Reading an antibody interface, mutation by mutation

The starting design is an antibody Fv modelled against the strands, a helix end and nearby loops of UPF0102 protein KDJ52_23890, from an Anaerolineae bacterium. All structures and outcomes here are computed, with nothing measured in a lab.

Target: MDSRKQTGQQGEDIAAGYFIERGFHILDRNWRCPTGELDIVMEQGDILIFVEVRTRRGQRYGTAEESITPGKQARLIELAHSYIQQVQPPHRQWRIDIAAVRLGHGSPQINHLENAIGW

Starting design: VH: QVQLVQSGGEVKKPGASVKVSCKASGYSFAYLDISWVRQAPGQGLEWMGWIAPSIGETKYAQKVQGRVSMTIDTHTSTANMELRSLRSDDTAVYYCAKVHSFRPSGRTLWQIGVWGQGTTVTVSS VL: DVVMTQSPLSLPVTLGQPASISCRSSQSLVYDGGDTFLSWFQQRPGQSPRRLIYKVSNRASGVPDRFSGSGSGTDFTLKISRVEAEDVGVYYCMQGTHAPITFGGGTKVEIK

A model of the two together, with the target as the first chain:
Amino acid sequence: MDSRKQTGQQGEDIAAGYFIERGFHILDRNWRCPTGELDIVMEQGDILIFVEVRTRRGQRYGTAEESITPGKQARLIELAHSYIQQVQPPHRQWRIDIAAVRLGHGSPQINHLENAIGW
Amino acid sequence: QVQLVQSGGEVKKPGASVKVSCKASGYSFAYLDISWVRQAPGQGLEWMGWIAPSIGETKYAQKVQGRVSMTIDTHTSTANMELRSLRSDDTAVYYCAKVHSFRPSGRTLWQIGVWGQGTTVTVSS
Amino acid sequence: DVVMTQSPLSLPVTLGQPASISCRSSQSLVYDGGDTFLSWFQQRPGQSPRRLIYKVSNRASGVPDRFSGSGSGTDFTLKISRVEAEDVGVYYCMQGTHAPITFGGGTKVEIK
Repeated sequence: MDSRKQTGQQGEDIAAGYFIERGFHILDRNWRCPTGELDIVMEQGDILIFVEVRTRRGQRYGTAEESITPGKQARLIELAHSYIQQVQPPHRQWRIDIAAVRLGHGSPQINHLENAIGW
Repeated sequence: QVQLVQSGGEVKKPGASVKVSCKASGYSFAYLDISWVRQAPGQGLEWMGWIAPSIGETKYAQKVQGRVSMTIDTHTSTANMELRSLRSDDTAVYYCAKVHSFRPSGRTLWQIGVWGQGTTVTVSS
Repeated sequence: DVVMTQSPLSLPVTLGQPASISCRSSQSLVYDGGDTFLSWFQQRPGQSPRRLIYKVSNRASGVPDRFSGSGSGTDFTLKISRVEAEDVGVYYCMQGTHAPITFGGGTKVEIK
């Protein structure tokens, strides 16, 4: 059993529920291609949103834990383009967000960072 | 890239049923929204319906309403279409196709992406 | 249901010459505030359809740039700038703006 995969899956489920409650429409989850995986693809209005879900088990939830390396940022941008090429969605704009999920005592906590990757 | 691989061709008698399967592989989608389209010999494409878990919808074309059932098995990434009470004019190639649905302002819009290779169903006595 | 009407039904062409296919819808395919979901598919002899054009004018991945789409409202066109032998087949338009999706009757492109 891989507890890291179970923790990551739990965090994704929580993030998906969080976004659904806030009126986002989930289009896809765990979309894979040869260069990696997109955790959540969702839409709101004419904006396509790719969400990288970061799940931590612990007491502290900080900006440093929400940081993505430059290499990971580049890979997420490449994945977004790959999705757009394959699916060819109708949206005029897109962005990449981070959902930082903290598991611990009580209810999970989520910090949603809009447009956190790319320019 | 996504590939849709369909079950093999079948020969059936009038009154029987047929079940055509469509398995997705390659890219992974959480929602396997699938449209079924058939093509009689020498004819154009005829939409039969779709099953779209992403929006919680199953819809059948009026011509086959009551005779068709469409399901998704998420564990195997497989869509199935069953057509019952077969008639000779159901002889066709049956295609599955990946559907993408979007609701940018609440109204659902559709695209069809990749198609399966087709399954020939021949209905003859 | 939206009726999609294609013309011509059959289009014999000479290799290297242009080809043009018309598709008309019984209702406007303009979606308020959004794009028009009009697609073109190619079905080569003995093969399943493949997507050529989506949202009126965008080429799908791997589609040669000799294929182009245009149009608006109810009137749409697929053009092939220089027909090649591999372009033989039947071309279908499809609208995804209105439920249910509907297809045109097809246009058969042949080399004469």

Antibody residues carry H: for the heavy chain or L: for the light, and target residues have no prefix. Numbering runs sequentially along each chain, without an antibody numbering scheme.

CDR-H1 lies along the target from Ile26 to Pro34. In CDR-H3, H:Phe102 rests against Leu27, Val87, Pro89, Pro90 and His91. The light chain meets the same proline-bearing loop at Gln88, Pro90 and Arg92. This design is the current lead until a variant beats it.

So if I introduce H:Tyr31His, does binding go down?

Prediction: Yes, it drops sharply. This CDR-H1 tyrosine lies against Ile26 and Leu27, while the variant cannot be placed on the target with confidence. A smaller, more polar ring may suit that spot poorly, but there are no new contacts to confirm a cause.

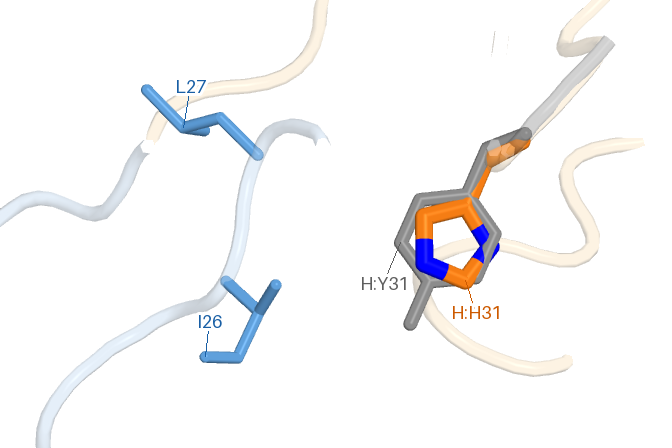
H:Tyr31His beside Ile26 and Leu27, with the old side chain gray, the new one orange and target residues blue. In every panel, a dashed line is a polar contact in that particular model; a bond that most other predictions lack is treated as absent in the text.

Before I put H:Phe29Arg on the order sheet, does it hurt binding?

Prediction: Yes, binding suffers badly. The phenylalanine, also in CDR-H1, presses on Asp28 and Trp31, and with arginine no reliable pose emerges. Arginine could in principle pair with Asp28, but a flexible, charged chain probably cannot replace the aromatic packing.

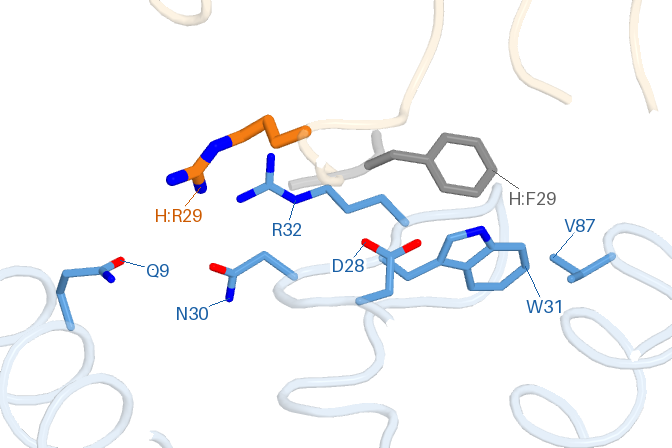
H:Phe29Arg laid onto the earlier design's pose, near Asp28, Asn30, Trp31 and Arg32.

What is the net effect on binding when the current lead takes L:Tyr54Thr?

Prediction: A net gain, making this the current lead. The framework tyrosine packs against Gln88 and hydrogen-bonds to it, whereas threonine only grazes it. L:Asn58 now bonds to Gln88 and H:Pro104 meets Pro90, while L:Lys55 loses its hold on Pro90. The smaller side chain may let its neighbours settle better around this loop.

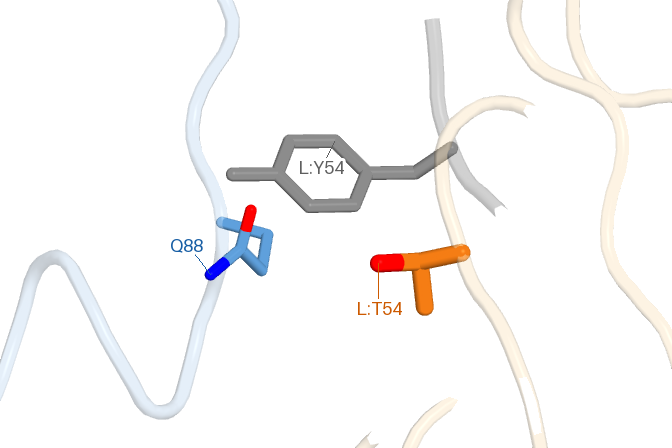
L:Tyr54Thr next to Gln88.

If I introduce H:Tyr31Asp, does binding go down?

Prediction: No, it holds about steady, and tyrosine stays. Packing on Ile26 fades to a light touch, but hydrogen bonds appear from H:Ser54 to His25, H:Gln111 to the Val87 backbone, and the L:Gly33 backbone to Arg92. These may compensate. Since aspartate is also small and polar, those traits alone cannot explain the histidine result.

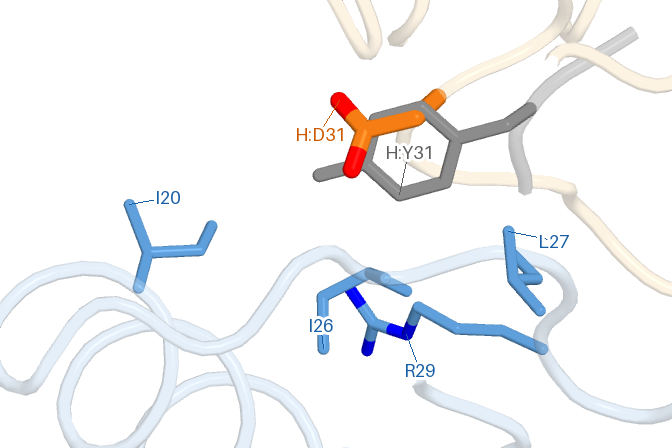
H:Tyr31Asp among Ile20, Ile26, Leu27 and Arg29.

Before I order H:His100Tyr, tell me: does it hurt binding?

Prediction: No, it actually helps, and it is carried forward. Histidine at this CDR-H3 position contacts only Val87. Tyrosine keeps that contact and reaches Asp28, packing on it and forming a hydrogen bond. Its longer, hydroxyl-tipped side chain seems suited to bridging a nonpolar helix residue and an acidic strand residue. Elsewhere, H:Ser54 bonds to His25 and H:Lys98 to the Leu27 backbone, though H:Phe102 leaves Val87.

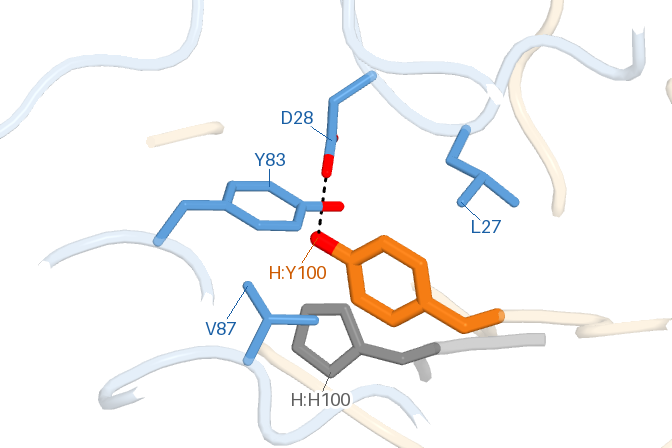
H:His100Tyr with Leu27, Asp28, Tyr83 and Val87.

What is the net effect of L:Asp35Glu on binding?

Prediction: Essentially none, so the current lead stands. In this pose the CDR-L1 aspartate merely brushes Pro90, and glutamate does the same. The extra length finds no new partner.

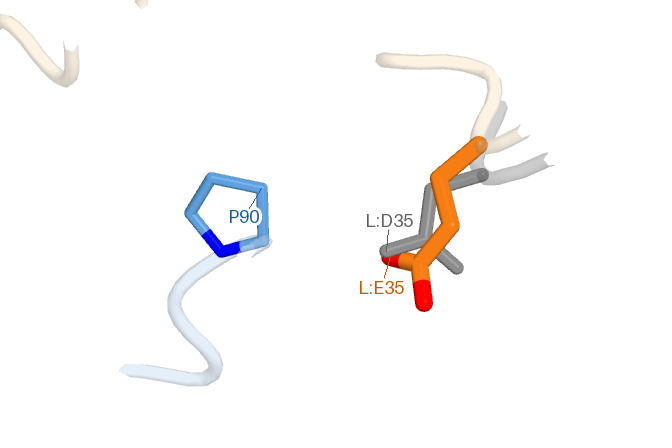
L:Asp35Glu near Pro90.

So if I introduce L:Asn58Thr, does binding fall?

Prediction: No, it stays about level, and the mutation is not kept. Threonine in CDR-L2 preserves the packing on Gln88 but gives up asparagine's hydrogen bond, while H:Gln1 gains contact with Gln86. That bond appears dispensable, perhaps because water can replace it.

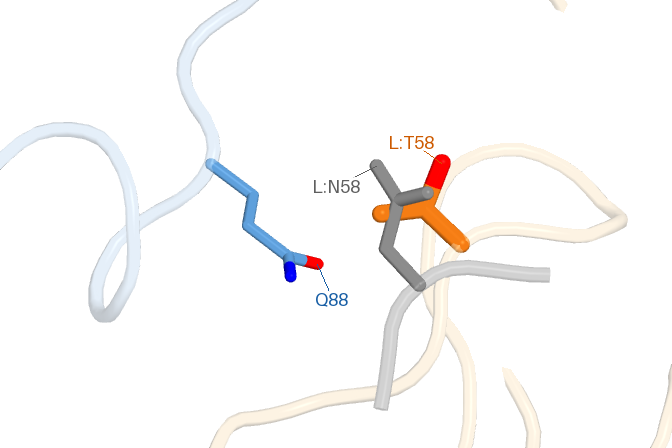
L:Asn58Thr beside Gln88.

Before L:Lys55Asn goes on the order sheet, does it hurt binding?

Prediction: Yes, severely. This CDR-L2 lysine lies along Gln88 and hydrogen-bonds to the Pro89 backbone, while asparagine only skims Pro90. Heavy-chain contacts with Ile20, His25 and Leu27 also go, despite gains such as a salt bridge from L:Asp35 to Arg92. Lysine's reach or charge may help set the whole pose.

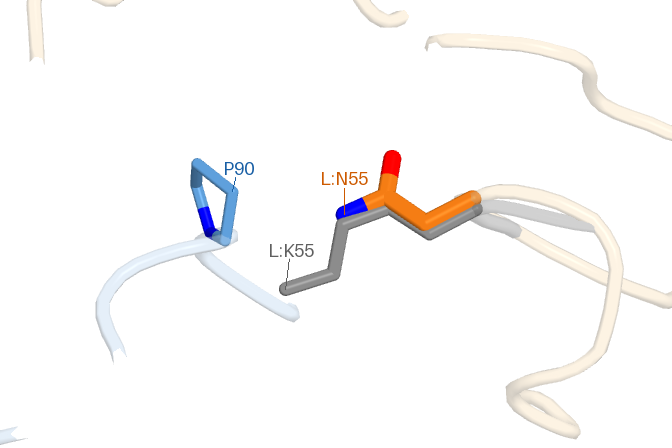
L:Lys55Asn near Pro90, with the old binder laid onto the new pose.

What is the net effect on binding in the H:Pro104Gln variant?

Prediction: A net loss. The CDR-H3 proline nestles against Asp46 and Pro90, and its backbone hydrogen-bonds to that of Asp46. Glutamine keeps just a faint touch on Pro90. Proline restricts backbone motion, so it probably holds the loop in a shape that fits here.

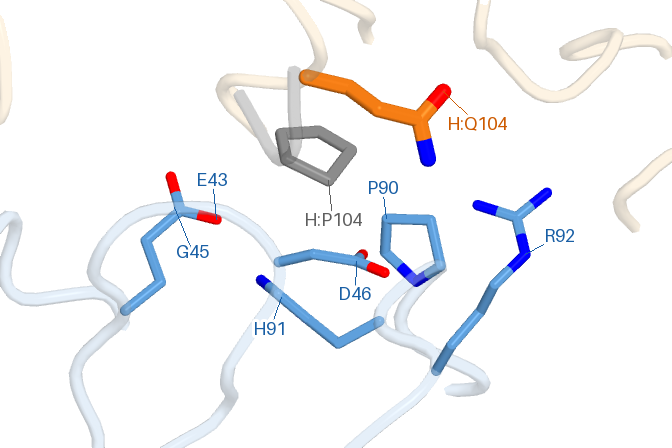
H:Pro104Gln with Glu43, Asp46, Pro90 and Arg92.

If I introduce H:Tyr100Glu, does binding go down?

Prediction: Yes, it drops steeply. Glutamate still meets Val87 but loses both the packing and the hydrogen bond with Asp28. It also brings a negative charge near that aspartate, so repulsion likely adds to the cost.

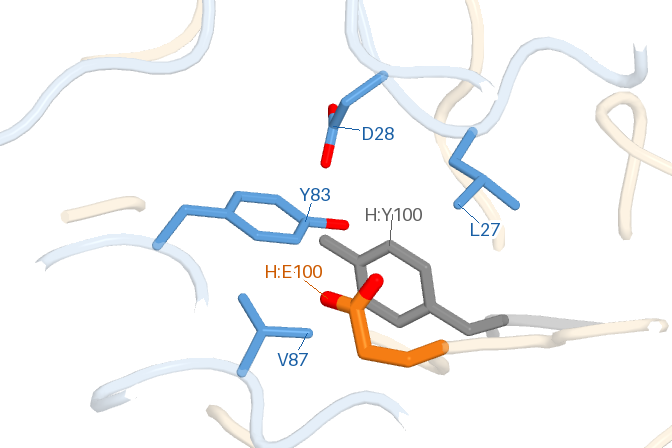
H:Tyr100Glu with Leu27, Asp28, Tyr83 and Val87.

Before I order H:Arg103Phe, does it hurt binding?

Prediction: Yes, binding suffers. Both residues bond to Glu43 through their backbone, so the direct contact does not explain the loss. Nearby, H:Tyr100 loses its hydrogen bond to Asp28, which suggests a shift in CDR-H3. A positive charge may also suit the acidic Glu43 and Asp46.

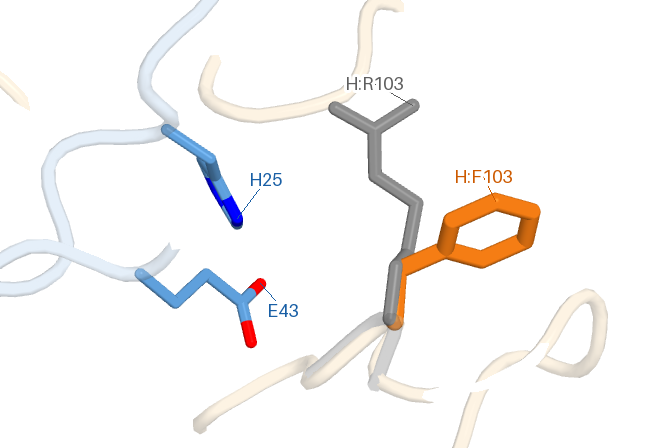
H:Arg103Phe beside His25 and Glu43.

What is the net effect on binding when the current lead takes L:Gly33Asn?

Prediction: A net gain, and the variant becomes the current lead. Glycine in CDR-L1 offers Arg92 only a backbone hydrogen bond. Asparagine keeps it and adds a side chain to rest against the arginine, while L:Asp35 forms a salt bridge there. This fuller grip plausibly outweighs the loss of L:Lys55's contacts with Gln88 and Pro89.

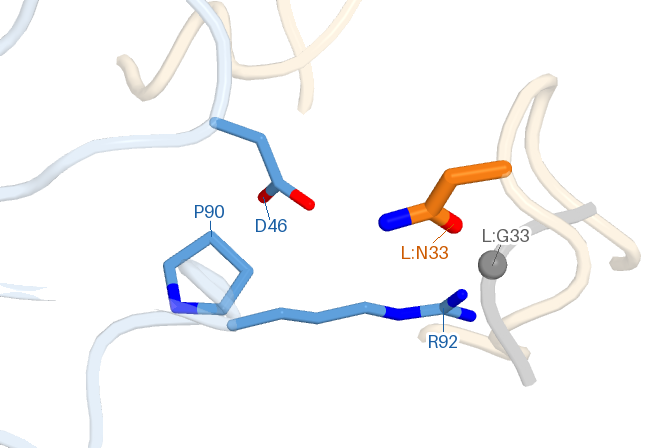
L:Gly33Asn with Asp46, Pro90 and Arg92.

So if I introduce L:Lys55Leu, does binding go down?

Prediction: Yes, it drops a long way. Lysine now hardly reaches Pro90, and leucine hardly reaches Gln88, so their own contacts explain little. Elsewhere, H:Leu109 comes off Pro90 and L:Asn33 stops packing on Arg92. Both asparagine and leucine remove a positive charge, which may be the common cause.

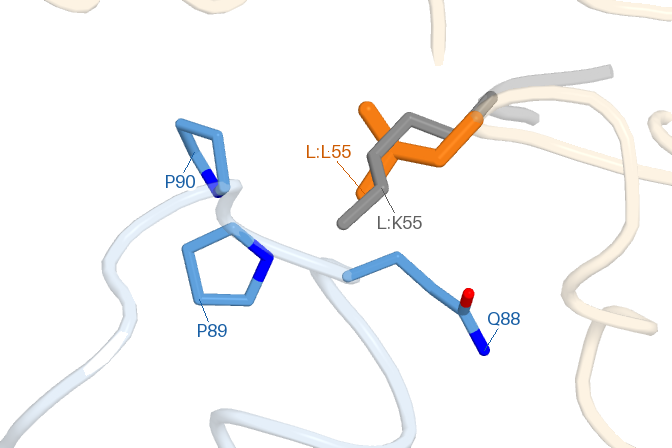
L:Lys55Leu near Gln88, Pro89 and Pro90.

Before I put L:Gly34Thr on the order sheet, does it hurt binding?

Prediction: Yes, it weakens. Either residue makes only glancing contact with Arg92, but with threonine the packing of L:Asn33 on Arg92 and of H:Pro104 on Asp46 is lost, even as CDR-L2 regains contacts with Gln88. Glycine may allow a turn that branched threonine strains.

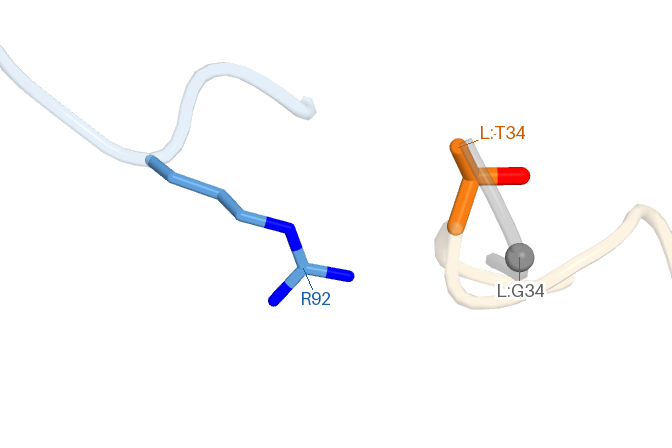
L:Gly34Thr beside Arg92.

What is the net effect of H:Leu32Ile + L:Asp35Glu on binding?

Prediction: A net gain, and both join the current lead. Neither leucine nor isoleucine at this CDR-H1 position has lasting contact with the target. L:Glu35 keeps the salt bridge to Arg92 and adds packing against it, while H:Tyr31 gains Ala16 and H:Tyr100 gains Leu27. Neither mutation can take the credit alone: L:Asp35Glu is neutral in the earlier background, so the gain could come from isoleucine, from glutamate's changed surroundings, or from both.

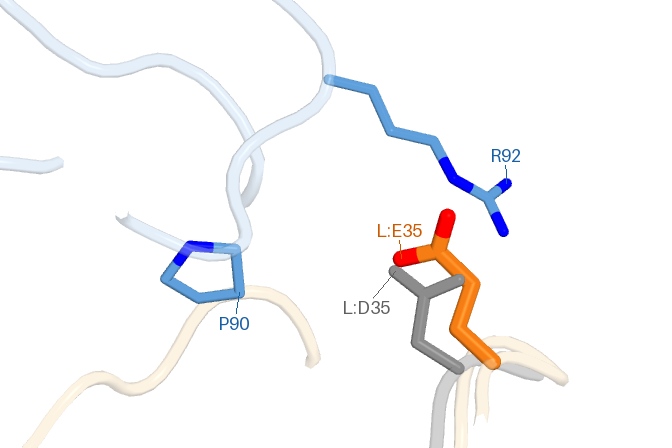
L:Asp35Glu with Pro90 and Arg92.

If I introduce H:Phe102Leu, does binding go down?

Prediction: Yes, it drops heavily. Phenylalanine spans Leu27, Pro89, Pro90 and His91, whereas leucine reaches only Leu27 and Pro90. Being hydrophobic is apparently not enough, and a broad, flat ring probably fits better against the proline and histidine rings.

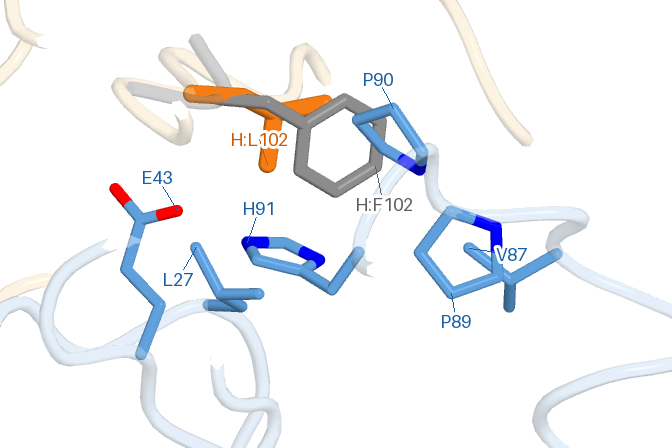
H:Phe102Leu among Leu27, Pro89, Pro90 and His91.

The best design overall carries H:Leu32Ile + H:His100Tyr + L:Gly33Asn + L:Asp35Glu + L:Tyr54Thr, and its predicted binding is far better than the starting design's.

Final design: VH: QVQLVQSGGEVKKPGASVKVSCKASGYSFAYIDISWVRQAPGQGLEWMGWIAPSIGETKYAQKVQGRVSMTIDTHTSTANMELRSLRSDDTAVYYCAKVYSFRPSGRTLWQIGVWGQGTTVTVSS VL: DVVMTQSPLSLPVTLGQPASISCRSSQSLVYDNGETFLSWFQQRPGQSPRRLITKVSNRASGVPDRFSGSGSGTDFTLKISRVEAEDVGVYYCMQGTHAPITFGGGTKVEIK

Its confidently modelled interface has H:Tyr100 and H:Phe102 linking the target's Leu27 strand to the stretch from Val87 to His91. L:Thr54 now packs on and hydrogen-bonds to Gln88, and CDR-L1 holds Arg92.

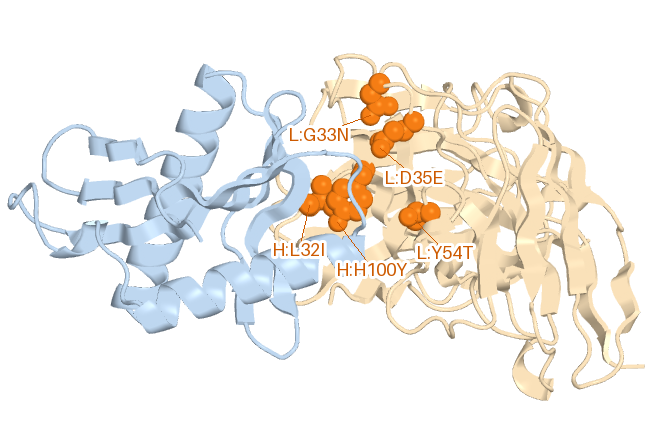
The whole final complex, with the target pale blue, the binder pale orange and side chains that differ from the start as orange spheres.

Against this target, the predictions favor an aromatic core in CDR-H3: tyrosine at H:100 to reach Asp28, and phenylalanine at H:102 to cover Leu27 and the proline loop, supported by H:Arg103 and H:Pro104. Around Arg92 they favor asparagine at L:33, glycine at L:34 and an acid at L:35, with glutamate ahead only in the variant that also has H:Ile32. Near Gln88 they prefer compact threonine to tyrosine at L:54, and lysine at L:55 even when it makes little contact.

They tolerate threonine at L:58 and aspartate in place of H:Tyr31. They argue against histidine at H:31, arginine in place of H:Phe29, an acid at H:100 facing Asp28, a smaller aliphatic side chain at H:102, and losing the positive residues at L:55 or H:103.